# Editing an antibody Fv against GDP-mannose pyrophosphatase

The target is a GDP-mannose pyrophosphatase from a Rikenellaceae bacterium. The site is a charged helix with its neighbouring loops and strands. Nothing here is measured: structures and binding outcomes alike come from a model.

Target: MTRRKNIKPSCKPQPPQHRPYRVLESEYLAHEAWFTPRRERVELPTGAIVPAWYVFEFPDWVNVIALTKDDKFVFISQYRHGLGETRYELVAGCREEGETAEESARRELLEETGYGGGRWEQFMVTSANPSNHNNRVYTFLAVGVEKQDEQHTEAGEDIDVHLFTREEVEALLADDEIMQCLHAAPLWKYMLRNPF

Starting Fv: VH: EVQLVESGGGLVQPGGSLRLSCATSGFTFSNYAMSWVRQPPGKALEWLGFIRDKYDGETTEYSASVKGRFSISRDNSQSILYLQMNTLRAEDSATYYCARGFSSAGSMEYWGQGTSVTVSS VL: DIVMTQSPSSLAVSAGEKVTMSCKSSQSLQSKKRKLPYLAWYQQKPGQSPKLLIYWAKVRDSGVPDRFTGSGSGTDFTLTINGVQAEDLAVYYCKQELKQVTFGGGTKLELK

Modelled complex:
């Protein structure tokens, strides 16, 4: 009956033992915009040799969960050529060289939607595929954002802006309508941390 | 709520050293770059330098006016920012602020109340 | 170093009036990619720490009243207070962060 009260305040396990591979050979296969793969011959801690391990180099990525002063979520929609679908998404972009992740996230929100200001926090740090991607994905929570400017998307962007209630976002999540897992994961974390 | 509290200011002789602390709370300290800014009495603000967050390697940059004499460090386990000031001069007399911003070099949204440093013989 | 020049050095106005103040930089403050200016405005009330008002020339920070507006690009920037209140008595500093941060000399706002 009292054992639960004796659990440490944090139940987080210790980090796992770090056992990296040894890179024996490394070769870049291409150096193109959005396509910088390298192939490596690696030795595992067991001594086994893997002749080809592929890593794709990307800049860090940023996402924003933005809430207006009247508690609407700021979403976008756009066509994604990989799946050939148009879906609702968070504001997202790449971290620019010389910027912090938060600076890039604030800039993307302003330029894609015209929303800015608010109180910001780094909400979640993830990787899309840590076996094969070298970048991190930073998701920010921005509360109390307000329209500061007109939407100013650049050439090559076709983005619509949407304001959703919490209930609408929950419905989209429940029906798998937020297809980008890098957006769905932090939204579920938000719902868990901020129950009704 | 975000709180920044500077301490360690006081009177010091020219050529002396002083270590300032900035105790922080209300946020995950290791996720943020932190800056030091000073203000001499009746004068404009002067940025001194900053230290990056843990994901960016906690590297530092300094203004030309203090480079080589001042060093910035952080203790992420205790959420404390430090400024070590060496070879102090009369022109280093100022109120010293710690600040948190969203960019590496500026746009500082949160400031401490400041701690006063006087360099006088 | 990028020099930031503010004018006027002081202003005296009546409550409810519109105020403008200028900040000029010795070189363009535009970002390379999205052309956002690396220009911010700070307010410092007597005996208090600075407070960020506006970043990227025109974006109001959290809790900043909409009577404060920023404008400008390149090297010329303006802060406007539309309907000055008693609590707006302060020194206003502009700041660049394109390179190593530098502040302007400030504009002191007083009520008549």
């Amino acid at each position: 009956m009292t054992r639960r009260k004796n659990i440490k305040p944090s139940c987080k396990p210790q980090p796992p033992q770090h056992r990296p591979y040894r890179v024996l050979e490394s070769e870049y296969l291409a150096h193109e915009a959005w396509f910088t793969p390298r192939r490596e011959r690696v030795e595992l801690p067991t001594g086994a040799i893997v002749p080809a391990w592929y890593v794709f180099e990307f800049p860090d990525w940023v996402n924003v969960i933005a809430l207006t002063k009247d508690d609407k979520f700021v979403f976008i929609s756009q066509y994604r050529h990989g799946l050939g679908e148009t879906r609702y998404e968070l504001v997202a972009g790449c971290r620019e060289e010389g910027e912090t992740a938060e600076e890039s996230a604030r800039r993307e929100l302003l330029e894609e939607t015209g929303y800015g200001g608010g109180r910001w926090e780094q909400f979640m740090v993830t990787s899309a595929n840590p076996s094969n991607h070298n970048n991190r994905v930073y998701t920010f929570l921005a509360v109390g954002v307000e329209k500061q400017d007109e939407q100013h998307t650049e050439a090559g962007e076709d983005i619509d802006v949407h304001l959703f209630t919490r209930e609408e976002v929950e419905a989209l999540l429940a029906d798998d309508e937020i297809m980008q897992c890098l957006h769905a994961a932090p939204l579920w974390k938000y719902m868990l941390r901020n129950p009704f | 709520e975000v709180q920044l509290v500077e301490s360690g200011g006081g009177l010091v002789q020219p050529g002396g050293s002083l270590r300032l602390s900035c105790a922080t709370s209300g946020f995950t300290f290791s996720n943020y770059a932190m800056s030091w800014v000073r203000q001499p009495p009746g004068k404009a603000l002067e940025w001194l330098g900053f230290i990056r967050d843990k994901y960016d390697g906690e590297t530092t940059e300094y203004s030309a006016s203090v480079k080589g004499r001042f060093s910035i460090s952080r203790d992420n386990s205790q959420s404390i920012l430090y400024l070590q000031m060496n070879t102090l001069r009369a022109e280093d007399s100022a109120t010293y602020y710690c600040a948190r911003g969203f960019s590496s070099a500026g746009s500082m949204e949160y400031w401490g109340q400041g701690t006063s440093v006087t360099v006088s013989s | 170093d990028i020099v930031m020049t503010q004018s006027p050095s002081s202003l005296a106005v009546s409550a409810g009036e519109k105020v403008t103040m200028s900040c000029k930089s010795s070189q363009s403050l535009q970002s390379k990619k999205r052309k956002l200016p690396y220009l911010a405005w700070y307010q410092q009330k007597p005996g208090q720490s600075p407070k960020l008002l506006i970043y990227w020339a025109k974006v109001r920070d959290s809790g900043v009243p909409d009577r404060f507006t920023g404008s400008g690009s390149g090297t010329d920037f303006t802060l406007t207070i539309n309907g000055v209140q008693a609590e707006d008595l302060a020194v206003y500093y502009c700041k660049q962060e394109l390179k190593q941060v530098t502040f302007g000399g400030g504009t002191k706002l007083e009520l008549k």

H: and L: mark the binder's heavy and light chains, each numbered sequentially; unprefixed residues are the target's. Each candidate is compared with the template, the best design so far.

## H:F102→L and L:V59→S

H:F102 in CDR-H3 rests against helix residues E102, E103 and R106, and its backbone hydrogen-bonds to T100. L:V59 in CDR-L2 touches L110, G116 and Q148. According to the prediction, this candidate binds far worse. No reliable pose emerges, possibly because both edits remove nonpolar surface.

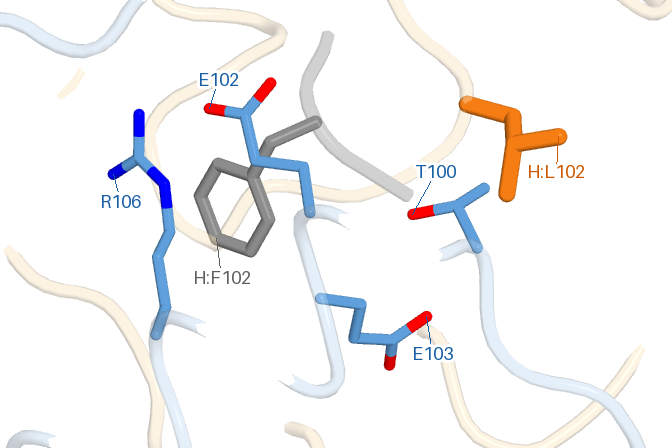
H:F102→L overlaid on the template pose near T100, E102, E103 and R106, with the old side chain gray, the new one orange and target residues blue. Each close-up shows one of several predicted models, with close polar atoms joined by dashes; the text goes by what most predictions agree on, which may be fewer bonds.

## H:F102→I and L:V59→S

Here isoleucine replaces the ring lying against the helix, and serine again replaces the valine beside L110. Binding drops sharply, per the model. The pose is again uncertain, and since both candidates share the serine, I can't blame the missing ring alone.

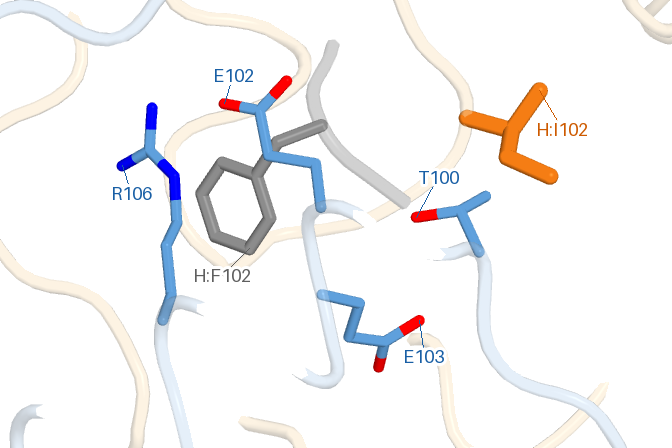
H:F102→I overlaid on the template pose near T100, E102, E103 and R106.

## H:R100→Y, L:R60→V and L:S62→T

H:R100 in CDR-H3 grazes W120. In CDR-L2, L:R60 salt-bridges E146 and L:S62 touches G118. My read of the prediction: probably a large loss in affinity. Valine keeps a backbone bond to Q148 but cannot pair with E146, a plausible cost. Threonine adds a bond to G118's backbone, while tyrosine finds no lasting contact.

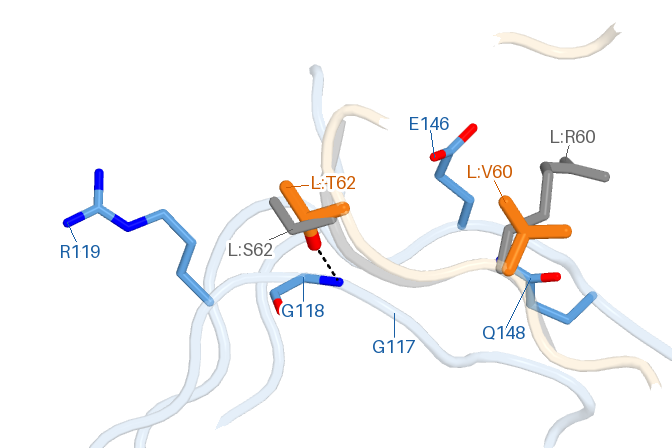
L:S62→T and L:R60→V near G118, R119, E146 and Q148.

## H:D56→E, H:F102→Y and H:S103→G

H:D56 in CDR-H2 pairs with R95, while H:F102 and H:S103 lie against the helix. Under these edits, the modelled interaction is strongly disfavoured. Glutamate keeps R95 but approaches the like-charged D60. Tyrosine touches only T100 and glycine loses E103, so weaker helix packing may contribute.

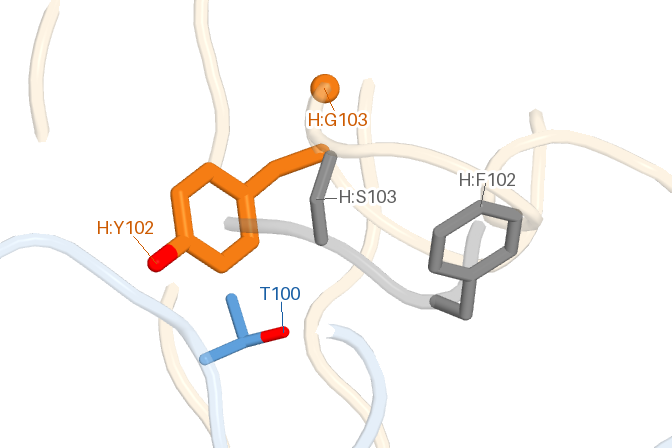
H:F102→Y and H:S103→G near T100, with the old binder overlaid on the new pose.

## H:S103→Y, L:Y38→M and L:S62→T

H:S103 touches E103, L:Y38 in CDR-L1 brushes E99 and E103, and L:S62 meets G118. The model suggests this candidate may well bind far less avidly. The new tyrosine still touches E103 and threonine adds R119, though L:V59 loses G116. These contacts don't explain so large a drop.

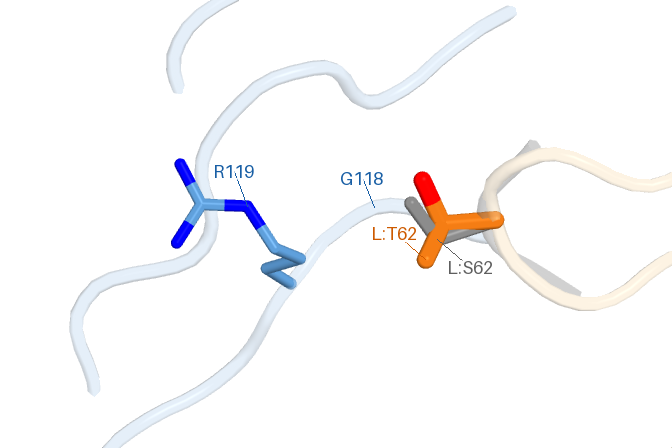
L:S62→T beside G118 and R119.

## H:N31→Q and L:R34→N

H:N31 in CDR-H1 hydrogen-bonds to Q122. L:R34 in CDR-L1 pairs with E108 and E111, despite lying against R107. The prediction has this candidate binding much worse. Glutamine touches Q122 without the bond, and asparagine trades the salt bridges for a hydrogen bond to E99, probably poor compensation among so many acids.

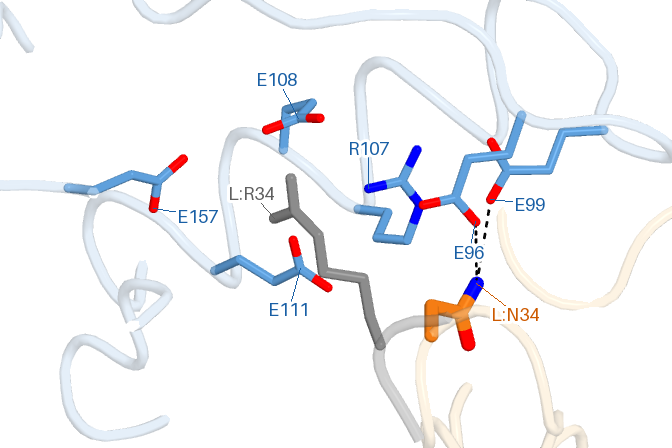
L:R34→N near E99, R107, E108 and E111.

## L:L36→N, L:Y55→H and L:D61→N

L:L36 in CDR-L1 covers R107 and L110. Framework residue L:Y55 hydrogen-bonds to R106 and G117's backbone, and L:D61 in CDR-L2 skims R106 and G118. Binding falls, per the model. Position L:36 now only grazes L110, and L:61 loses contact. Histidine makes neither of tyrosine's bonds, perhaps for lack of reach.

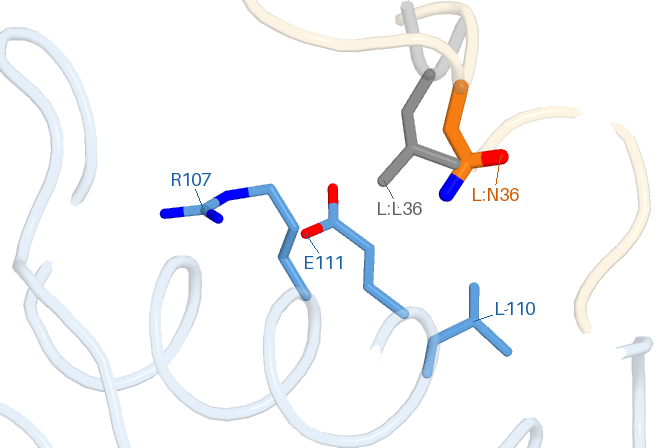
L:L36→N near R107, L110 and E111.

## H:E109→D, L:K33→M and L:D61→E

H:E109 in CDR-H3 pairs with R106, L:K33 in CDR-L1 pairs with E96, and L:D61 lightly touches R106 and G118. I read the prediction as a probable steep loss in affinity. Aspartate keeps its salt bridge, but neutral methionine cannot. That may matter, as may H:F102 slipping off E103.

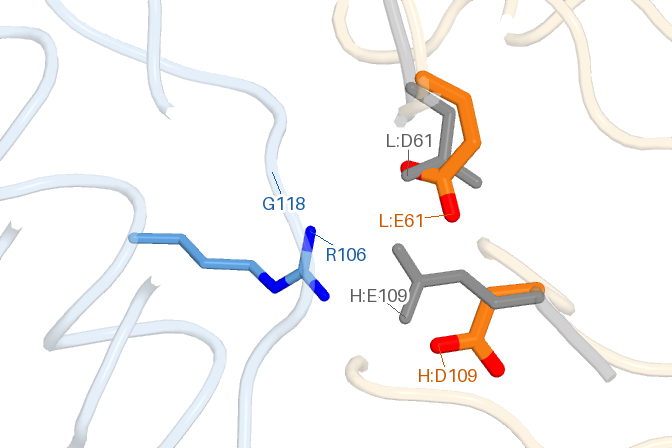
H:E109→D and L:D61→E near R106 and G118.

## H:N31→Q, H:S103→F and L:L36→D

The original residues bond to Q122, touch E103, and cover R107 and L110, respectively. The computed interaction is heavily disfavoured. With no dependable pose, I can only guess that a bulky ring crowds CDR-H3 or that a charge sits badly against L110.

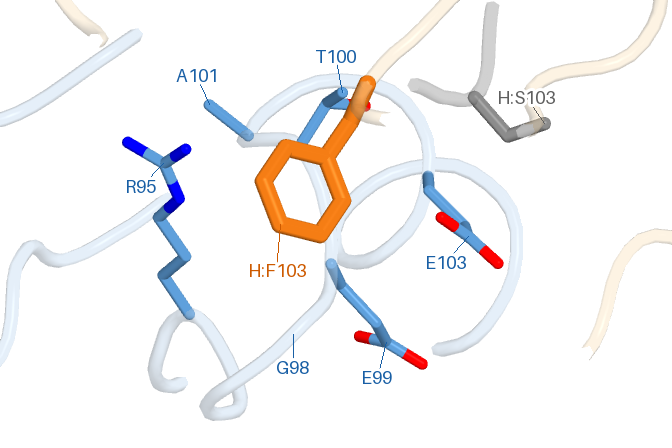
H:S103→F overlaid on the template pose near G98, E99, T100 and E103.

## H:Y32→R and L:R60→N

H:Y32 in CDR-H1 bonds to Q122's backbone, and L:R60 pairs with E146. By the model, this binder may well bind less avidly. The new arginine pairs with E102, while asparagine keeps only the Q148 backbone bond. The gained salt bridge apparently fails to cover the losses.

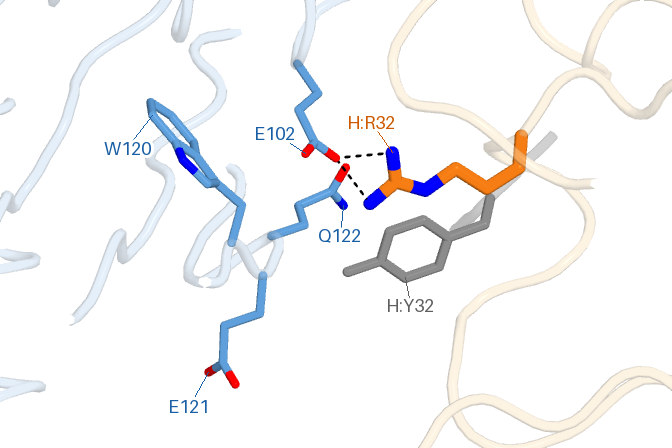
H:Y32→R near E102, W120 and Q122.

## H:S103→G and H:E109→D

H:S103 contacts E103, and H:E109 pairs with R106 close to the like-charged E102. According to the prediction, this candidate binds worse. The salt bridge survives, but glycine scarcely meets the target and H:F102 loses E103. A more flexible CDR-H3 may seat less well.

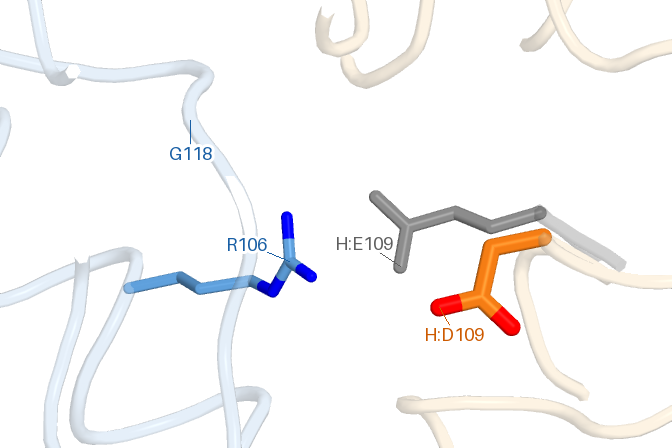
H:E109→D near R106 and G118.

## H:D56→N, H:E109→D and L:S62→T

The template pairs H:D56 with R95 and H:E109 with R106, and sets L:S62 against G118. Binding holds about steady, per the model. Asparagine leaves R95 to touch G98 and bond to E99's backbone, and H:Y32 moves from Q122 to E102. The other two edits keep their contacts, so they may be tolerated, or offset by the asparagine.

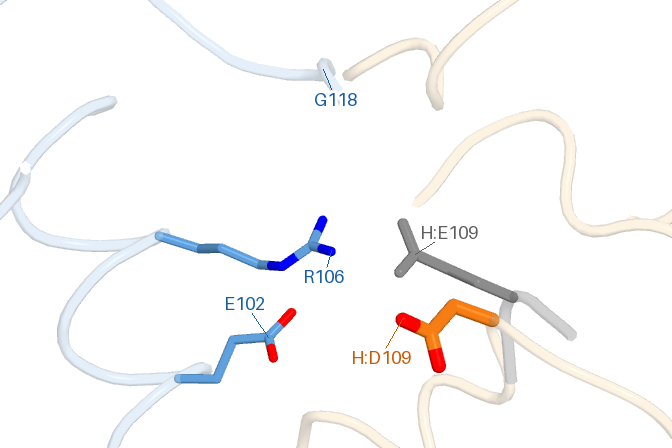
H:E109→D near E102, R106 and G118.

## H:D56→N and L:K99→D

H:D56 pairs with R95, while L:K99 in CDR-L3 has no lasting target contact. My take on the prediction: probably a gain in affinity. Asparagine again meets G98 and E99, H:Y32 bonds to E102, and H:D53 takes over R95. A neutral amide may suit this acidic loop, but the edits aren't separated, and L:D99 makes no steady contact to explain its role. Both carry forward into the new template.

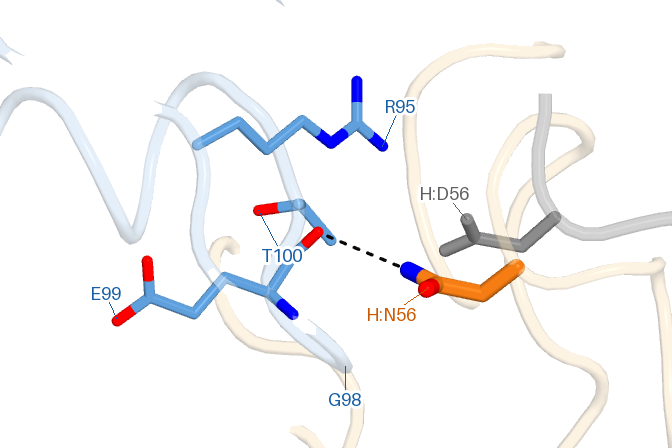
H:D56→N near R95, G98 and E99, with the old binder overlaid on the new pose.

## H:S103→G and L:R34→H

In this template, H:S103 touches E103 and L:R34 salt-bridges it. Under these edits, the predicted interaction is strongly disfavoured. Histidine touches R107 and bonds to E111 instead, glycine only brushes E103, and H:S104 loses its bonds to G98 and E103. The hold around E103 seems to loosen from both chains.

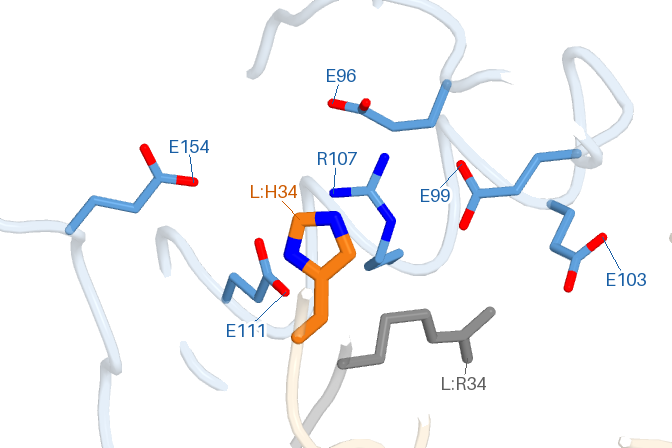
L:R34→H near E103, R107 and E111.

## L:Y55→H and L:K58→N

L:Y55 bonds to R106 and G117, and L:K58 in CDR-L2 pairs with D149. The model suggests this candidate may well bind much less avidly. It yields no trustworthy pose, perhaps because two neighbouring polar anchors go at once.

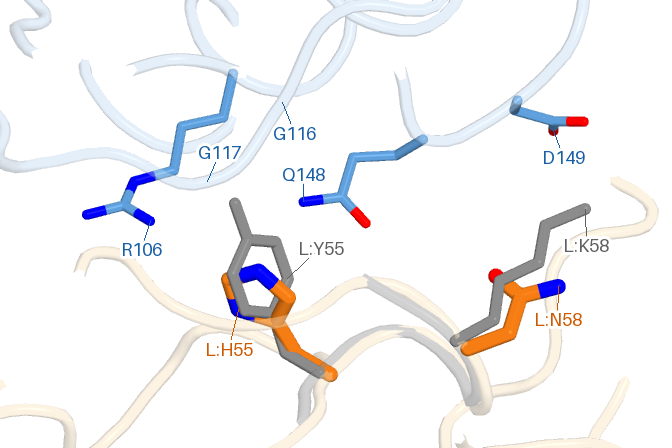
L:Y55→H and L:K58→N overlaid on the template pose near R106, G117 and D149.

## H:Y110→R and L:R60→I

H:Y110 in CDR-H3 grazes W120, and L:R60 pairs with E146. The prediction puts binding far below the template's. The new arginine finds no partner, and isoleucine retains only the Q148 backbone bond. CDR-H3 also loses interactions with E102 and E103. Every L:R60 replacement forfeits E146, which I suspect matters, though none is tested alone.

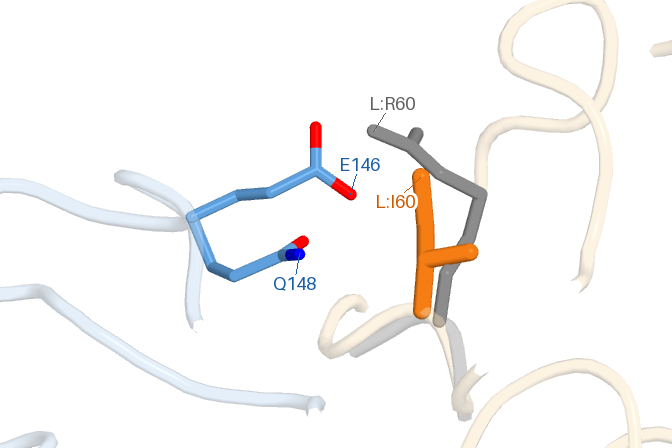
L:R60→I near E146 and Q148.

## H:T28→A, L:Y38→H and L:V59→I

H:T28 in CDR-H1 bonds to Q122, L:Y38 has no stable contact in this template, and L:V59 touches L110, G116 and Q148. Binding rises, per the model. Alanine gives up the bond, histidine stays off the target, and H:Y55 gains a bond to D60's backbone. Isoleucine keeps valine's partners and may fill the space better, though no single edit can claim the gain. All three carry forward.

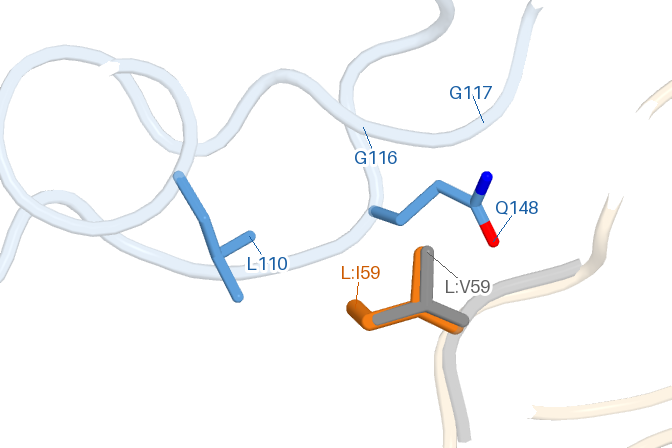
L:V59→I near L110, G116 and Q148.

## The resulting design

The best design combines H:T28→A, H:D56→N, L:Y38→H, L:V59→I and L:K99→D. It is predicted to bind better than the start, with a confidently modelled interface.

Final Fv: VH: EVQLVESGGGLVQPGGSLRLSCATSGFAFSNYAMSWVRQPPGKALEWLGFIRDKYNGETTEYSASVKGRFSISRDNSQSILYLQMNTLRAEDSATYYCARGFSSAGSMEYWGQGTSVTVSS VL: DIVMTQSPSSLAVSAGEKVTMSCKSSQSLQSKKRKLPHLAWYQQKPGQSPKLLIYWAKIRDSGVPDRFTGSGSGTDFTLTINGVQAEDLAVYYCKQELDQVTFGGGTKLELK

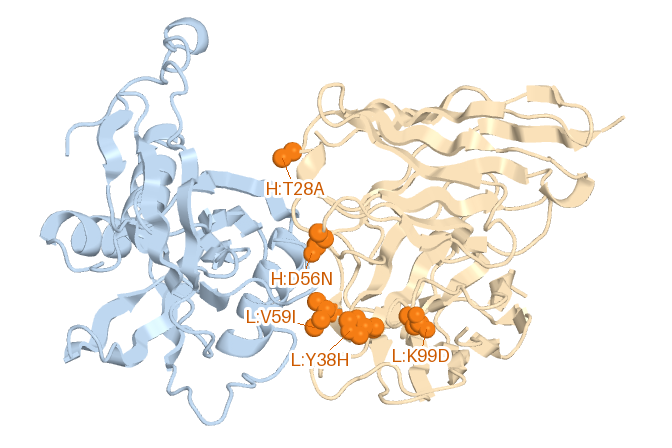
The final complex, with the target pale blue, the binder pale orange and changed side chains as orange spheres.

## What this target wants

Since every candidate combines edits, these preferences are inferences. The predictions favour a helix covered by aromatic and aliphatic side chains: H:F102 over E102, E103 and R106, L:W56 and L:L36 over R107 and L110, and isoleucine or valine at L:59. They favour a small serine at H:103, and tyrosine at L:55 to bridge R106 and G117.

Around that core, they favour matched charges: L:R60 for E146, L:K58 for D149, L:R34 for nearby glutamates, H:R100 for E102, H:D53 for R95, and acids at H:109 and L:61 for R106. Neutral asparagine fits at H:56 beside G98 and E99.

Candidates that strip the light chain's contacting positive charges, put polar residues against L110, replace H:F102 or L:Y55, or place glycine or a ring at H:103 all fare worse in the predictions, so those are the edits to avoid.